# Fitting a minibinder to a thioredoxin-like protein

The binder covers a mostly helical surface where a methionine and two phenylalanines lie among lysines, prolines and an aspartate. This surface belongs to the target, a thioredoxin-like fold domain-containing protein from the Terrabacteria group.

Target sequence: MSEIIILTQPSCPNCDKLKMFFKFGLKGKYNDIIKEVSKYENEDIFRELINNYEITSTPAIIINDQVLKDTQPSKVKEFIQMWENQ

Starting minibinder, 91 residues: GPRDSYLYSLAEVLEFVMEDAEEEGEDPEEVIAEAINYLKDKLGLSKDEIVKVLREFNRRTNGKFRDVFESILEKHPDDFKPYIEAVLEEQ

Structure prediction before any mutation:
């Protein structure tokens, strides 16, 4: 089963915005498949992912080897829709 | 300041959420009430910070949701009065 990986870190305003969007904008629809990878709580996995996908800031979203770095709500919605239509 | 920018960006997210809720036929009263509780309980915002978010949201939406705010206050005054009354009284 595919996972929606979200890369986060503490004290991250844009991470708060993204989580709020997933809850209210996407109706919590994907909560069961979201895997949060936090910079300091999941350090080894976080480091591996940012290196593999050349990610320089949080938050970022990874689904099936595709990366979304611009996590504005409209971009997130579009990214998820593209994945679902595969 | 940086804190105000954060609060204003939360208002921006709420604006987008409410646009999507309208397209999907969701009850705006329920969505806004749940968002206020999320700001309070999950994000830990103070009363004054939640008021700032809601005032900016109200400004961004040109007061479109004033009657929704009034309805929430009428139905659930004890829970929402500290946040919504201040928004409705802006001068």
């Amino acid at each position: 089963m595919s996972e929606i990986i979200i890369l986060t870190q503490p004290s991250c305003p844009n991470c708060d915005k993204l989580k709020m969007f997933f809850k209210f904008g996407l109706k919590g629809k994907y909560n069961d498949i979201i895997k949060e990878v936090s910079k300091y709580e999941n350090e080894d996995i976080f480091r591996e992912l940012i290196n593999n996908y050349e990610i320089t800031s949080t938050p970022a979203i990874i689904i099936n080897d595709q990366v979304l770095k611009d996590t504005q709500p409209s971009k997130v919605k579009e990214f998820i829709q593209m994945w679902e239509n595969q | 300041g940086p804190r105000d920018s954060y609060l204003y960006s939360l208002a921006e997210v709420l604006e987008f959420v409410m646009e999507d809720a309208e397209e999907e036929g969701e009850d705006p009263e329920e969505v806004i009430a749940e968002a206020i509780n999320y700001l309070k309980d999950k994000l830990g915002l103070s009363k004054d910070e939640i008021v700032k978010v809601l005032r900016e949201f109200n400004r961004r939406t040109n007061g479109k949701f004033r009657d929704v705010f009034e309805s929430i206050l009428e139905k659930h005054p004890d829970d929402f009065k500290p946040y919504i009354e201040a928004v409705l009284e802006e001068q």

The binder meets the target through its first two helices and their connecting loop. All structures and outcomes here are computed rather than measured, so real binding may differ. Each round mutates the working design, the best one so far.

## Tyr6 to Phe, Glu26 to Asp, Ala35 to Val

What do these three mutations do to the starting binder?

They increase predicted affinity, giving a new working design. In helix 1, Phe6 still rests on target Pro13 but loses tyrosine's contact and hydrogen bond with target Asp16. The shorter Asp26 keeps the loop's salt bridge to target Lys27, while Val35 in helix 2 offers target Phe24 a larger nonpolar group. Better hydrophobic packing may outweigh the lost contacts, but no single mutation can be credited.

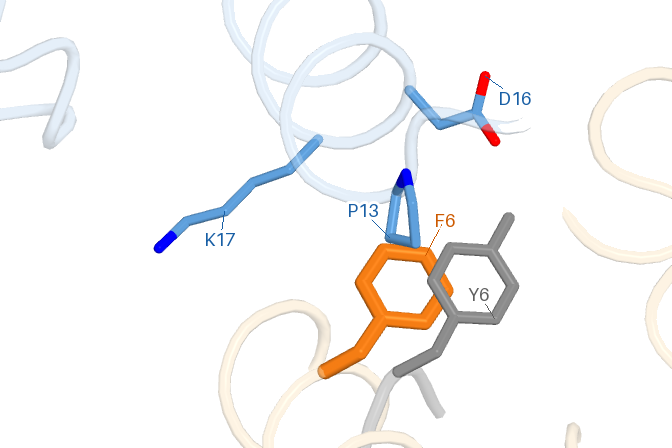
Tyr6 to Phe beside target Pro13, Asp16 and Lys17, with the old side chain gray, the new one orange and target residues blue. Throughout, dashed lines are the polar contacts of just the one model drawn; a bond that most other predictions lack is treated as absent in the text.

## Phe6 to Ile

How does isoleucine compare with phenylalanine here?

This variant is predicted to bind worse, so Phe6 stays. Both side chains touch target Pro13, leaving the difference unexplained by contacts. A flat ring may cover proline better than a branched chain does.

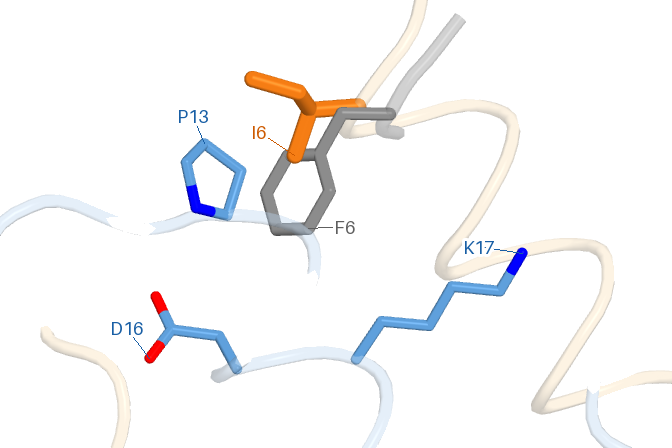
Phe6 to Ile near target Pro13, Asp16 and Lys17.

## Leu10 to Asp, Phe16 to Met, Val35 to Ala

What follows from these mutations across both helices?

Predicted affinity decreases sharply, and the set is dropped. Previously, Leu10 lay against target Lys17, Phe16 against target Phe21, Gly25 and Lys77, and Val35 against target Phe24. The variant cannot be placed reliably on the target, so its contacts are unknown. Losing nonpolar bulk at three interface sites is a plausible cause.

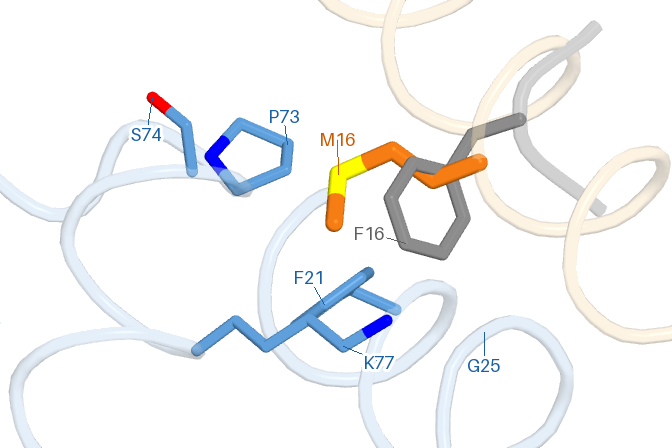
Phe16 to Met with target Phe21, Gly25, Pro73, Ser74 and Lys77.

## Ser9 to Lys, Glu24 to Arg, Tyr38 to Trp

How does the binder fare with these three larger side chains?

It is predicted to bind far worse, and none is kept. Lys9 only grazes target Lys17, which serine lay against. Arg24 in helix 1 hydrogen-bonds to the backbone of target Gly25 but brings positive charge near target Lys27. Trp38 in helix 2 keeps tyrosine's partners and adds target Lys19. Repulsion from this lysine-rich surface may contribute, though tryptophan's bulk cannot be ruled out.

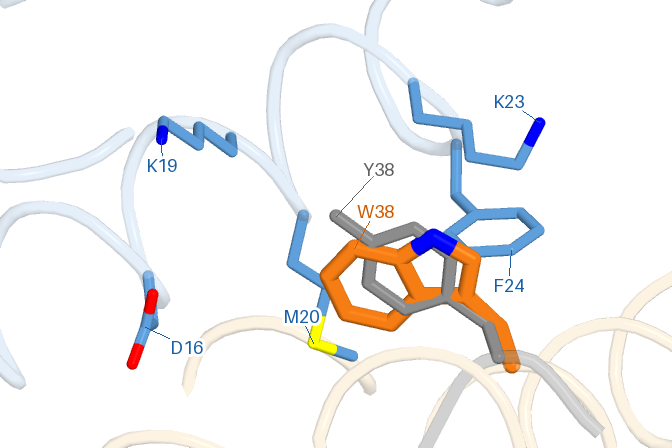
Tyr38 to Trp among target Lys19, Met20, Lys23 and Phe24.

## Ser9 to Gly, Val17 to Ile, Pro28 to Ile

What is the combined effect of this trio?

It is expected to enhance affinity, and all three mutations carry forward. In helix 1, Val17 touched target Phe24, whereas Ile17 also reaches target Met20. Gly9 largely withdraws from target Lys17, and position 28 in helix 2 has no lasting target contact either way. Elsewhere, binder Phe6 gains target Asp16 and Lys17. The first helix may be settling more snugly, although the contributions cannot be separated.

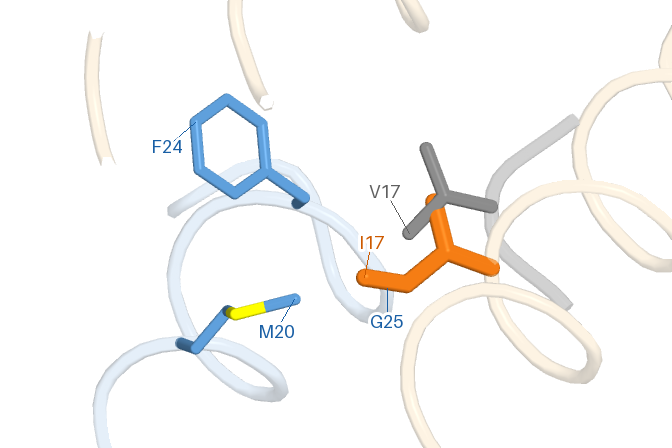
Val17 to Ile beside target Met20, Phe24 and Gly25.

## Phe6 to Leu, Leu10 to Phe, Tyr38 to His

What happens when positions 6 and 10 trade residues and Tyr38 becomes histidine?

Predicted affinity decreases, so the working design stands. Phe10 extends from target Lys17 to Asp16 and Met20, but Leu6 retains only target Pro13, and His38 loses target Lys23. Those losses may outweigh the broader reach at position 10.

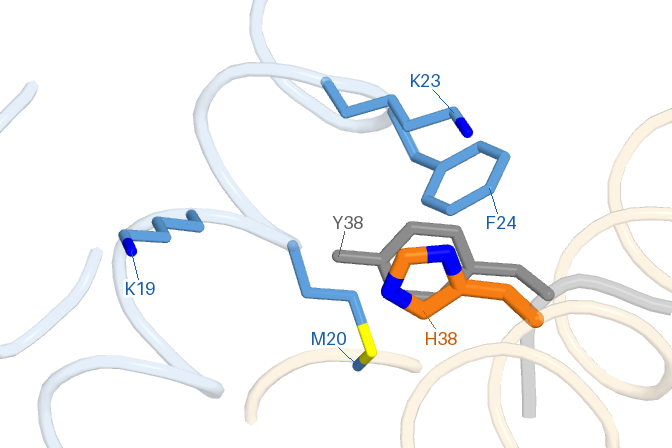
Tyr38 to His with target Lys19, Met20, Lys23 and Phe24.

## Asp20 to Leu

What comes of replacing this helix 1 acid with leucine?

The variant is predicted to bind better and becomes the working design. Going into this round, Asp20 forms salt bridges with target Lys27 and Lys77. Leucine instead nestles against target Phe21, Gly25 and Lys77, and binder Val13 gains target Pro73. Exposed salt bridges compete with water, so covering nonpolar surface is probably worth more here.

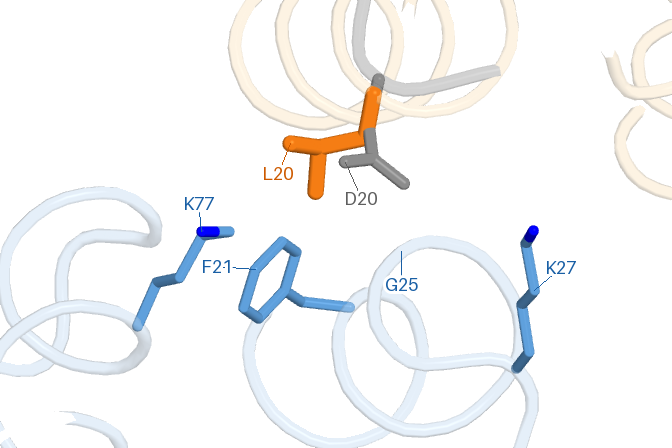
Asp20 to Leu among target Phe21, Gly25, Lys27 and Lys77.

## Val31 to Thr, Ile36 to Val, Lys42 to Glu

How do these helix 2 mutations affect the design?

Predicted affinity stays about the same, and they are not adopted. None of these positions touches the target consistently, before or after, which likely explains the indifference.

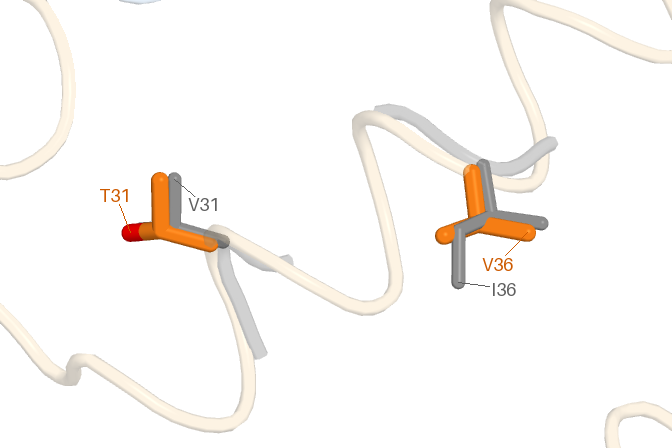
Val31 to Thr and Ile36 to Val, with no target residue close enough to draw.

## Glu89 to Lys

What does this charge reversal in helix 5 do?

It is expected to leave affinity essentially unchanged, and Glu89 remains. Neither side chain engages the target steadily, so the charge is probably too remote to matter.

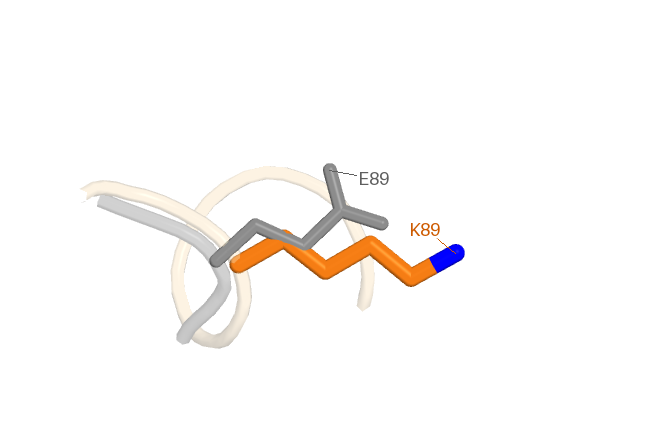
Glu89 to Lys, with no target residue within drawing range.

## Phe6 to Val, Leu10 to Gln, Val13 to Ile

What results from mutating these successive turns of helix 1?

A large decrease in predicted affinity rules the variant out. Val6 holds target Pro13 but loses Asp16 and Lys17. Polar Gln10 merely brushes the surface where leucine covered target Lys17 and Met20. Ile13 keeps valine's partners, so suspicion falls mainly on the other two mutations.

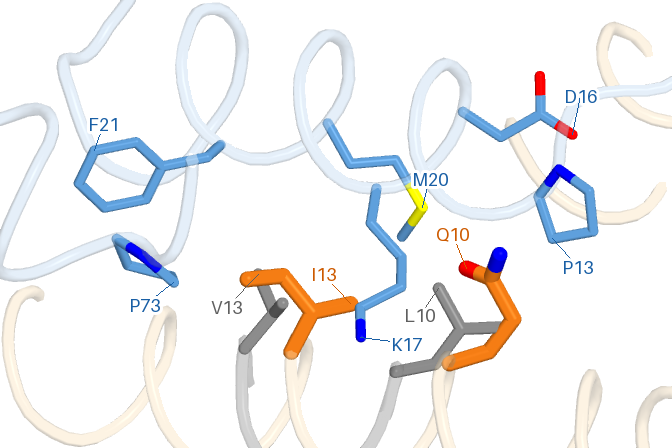
Val13 to Ile and Leu10 to Gln near target Lys17, Met20, Phe21 and Pro73.

## Tyr38 to Phe

What happens when Tyr38 loses its hydroxyl?

The binder is predicted to bind about equally well, and tyrosine is retained. Phenylalanine still meets target Met20, Lys23 and Phe24, and adds Lys19. The shared ring seems to do the work.

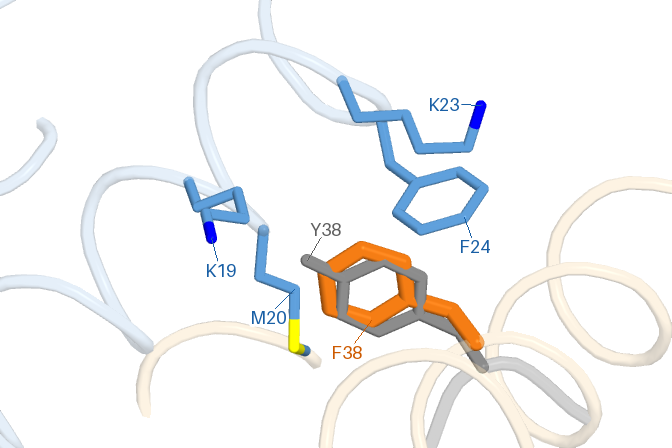
Tyr38 to Phe beside target Lys19, Met20, Lys23 and Phe24.

## Leu14 to Gly, Glu34 to Asp, Val35 to Phe

How does the design respond when two side chains shrink and one grows?

These mutations are expected to reduce affinity greatly and are discarded. Phe35 contacts target Met20 in place of Phe24, while Asp34 stays on target Phe24. Position 14 in helix 1 only skims target Met20 either way, yet binder Phe6 and Leu10 lose target Lys17, and binder Val13 loses target Phe21. A flexible glycine and a bulky ring may disturb how the helices sit together.

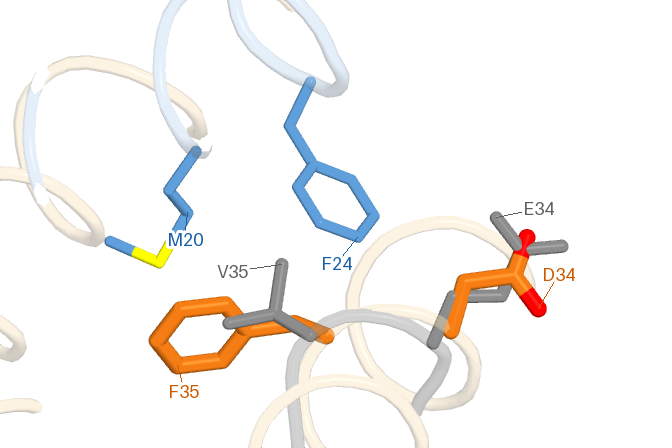
Val35 to Phe and Glu34 to Asp with target Met20 and Phe24.

## Phe6 to Leu, Leu14 to Ala, Leu39 to Ala

What is the effect of these three smaller side chains?

The variant is predicted to bind much worse and is set aside. Leu6 again loses target Asp16 and Lys17. Leu14 and helix 2's Leu39 had only glancing contact with target Met20, which Ala14 keeps and Ala39 loses. The two leucines may chiefly support the binder's own core, though this round does not isolate them.

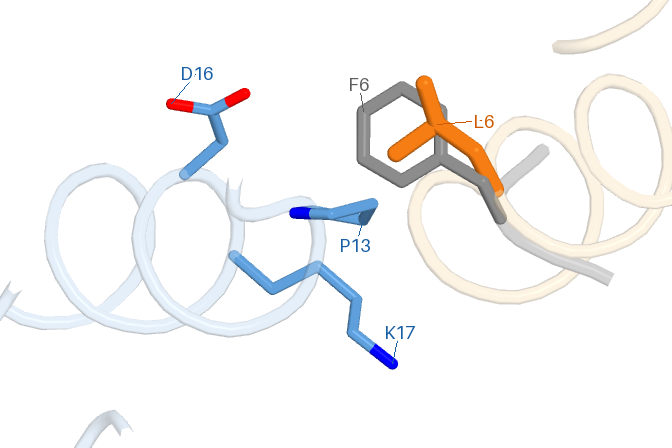
Phe6 to Leu near target Pro13, Asp16 and Lys17.

## Phe6 to Ile, Ile17 to Leu, Glu34 to Leu

Where do these aliphatic replacements lead?

Predicted affinity decreases, leaving the working design as it is. Ile6 reaches only target Pro13. Leu17 exchanges target Met20 for Phe21, and both it and Leu34 maintain contact with target Phe24. Ile6 was unfavorable alone earlier, so the leucines are not necessarily at fault.

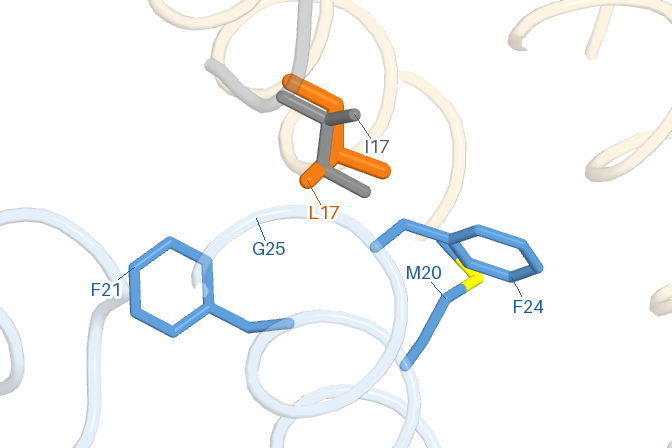
Ile17 to Leu among target Met20, Phe21, Phe24 and Gly25.

## Glu34 to Asp

What does shortening this acid do on its own?

Predicted affinity holds roughly level, and Glu34 stays. Either residue lies against target Phe24. The earlier large loss involving Asp34 therefore probably arose from Gly14, Phe35 or both.

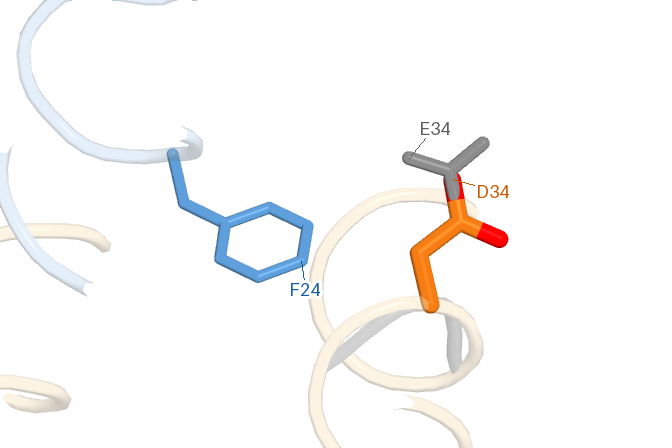
Glu34 to Asp beside target Phe24.

## Lys42 to Glu

How does this helix 2 charge reversal fare alone?

No appreciable change in affinity is expected, and Lys42 is kept. Neither residue has a persistent partner on the target, consistent with the earlier combined round.

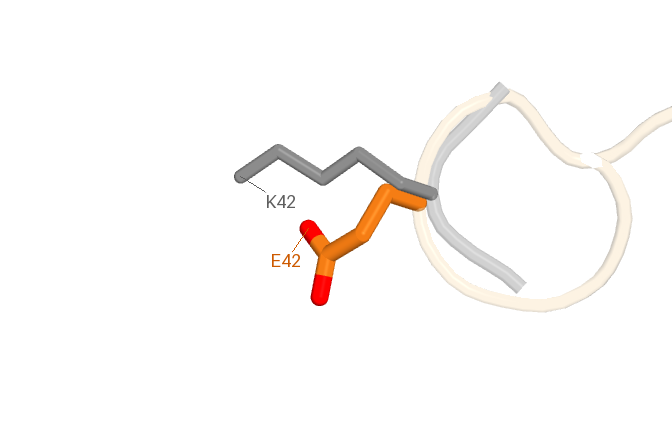
Lys42 to Glu, with no target residue near enough to show.

## What this target wants from a binder

The best design carries Tyr6 to Phe, Ser9 to Gly, Val17 to Ile, Asp20 to Leu, Glu26 to Asp, Pro28 to Ile and Ala35 to Val. It is predicted to bind far better than the start, with a confidently modelled interface.

Final sequence: GPRDSFLYGLAEVLEFIMELAEEEGDDIEEVIAEVINYLKDKLGLSKDEIVKVLREFNRRTNGKFRDVFESILEKHPDDFKPYIEAVLEEQ

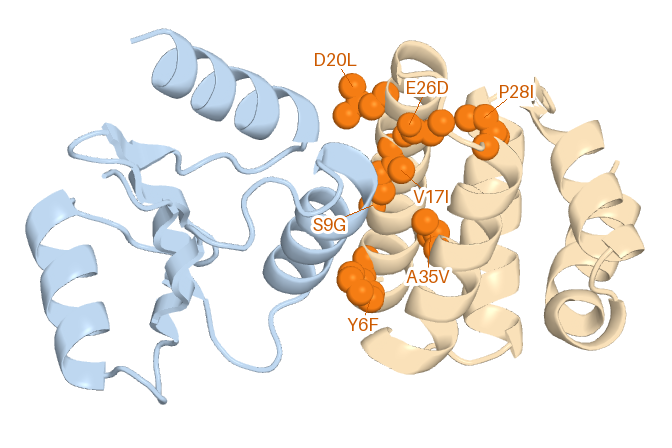
The final complex, with the target pale blue, the binder pale orange and side chains that differ from the start as orange spheres.

The predictions favor a hydrophobic stripe along the binder's first helix. Phe6 covers target Pro13, Asp16 and Lys17, while Leu10, Val13, Phe16 and Ile17 spread over the target's Met20, Phe21 and Phe24 patch. At binder position 20, leucine is preferred even to a salt-bridging aspartate. From helix 2, a compact Val35 meets target Phe24, and either tyrosine or phenylalanine suits position 38. At the rim, the binder's acidic Glu24 and Asp26 pair with target Lys27.

The predictions disfavor aliphatic replacements for Phe6. On the less certain evidence of combined mutations, they also discourage polar residues at binder position 10, positive charges beside the target's lysines, a bulky ring at position 35, and trimming Leu14 or Leu39. Charge reversals away from the interface, at binder positions 42 and 89, make little predicted difference.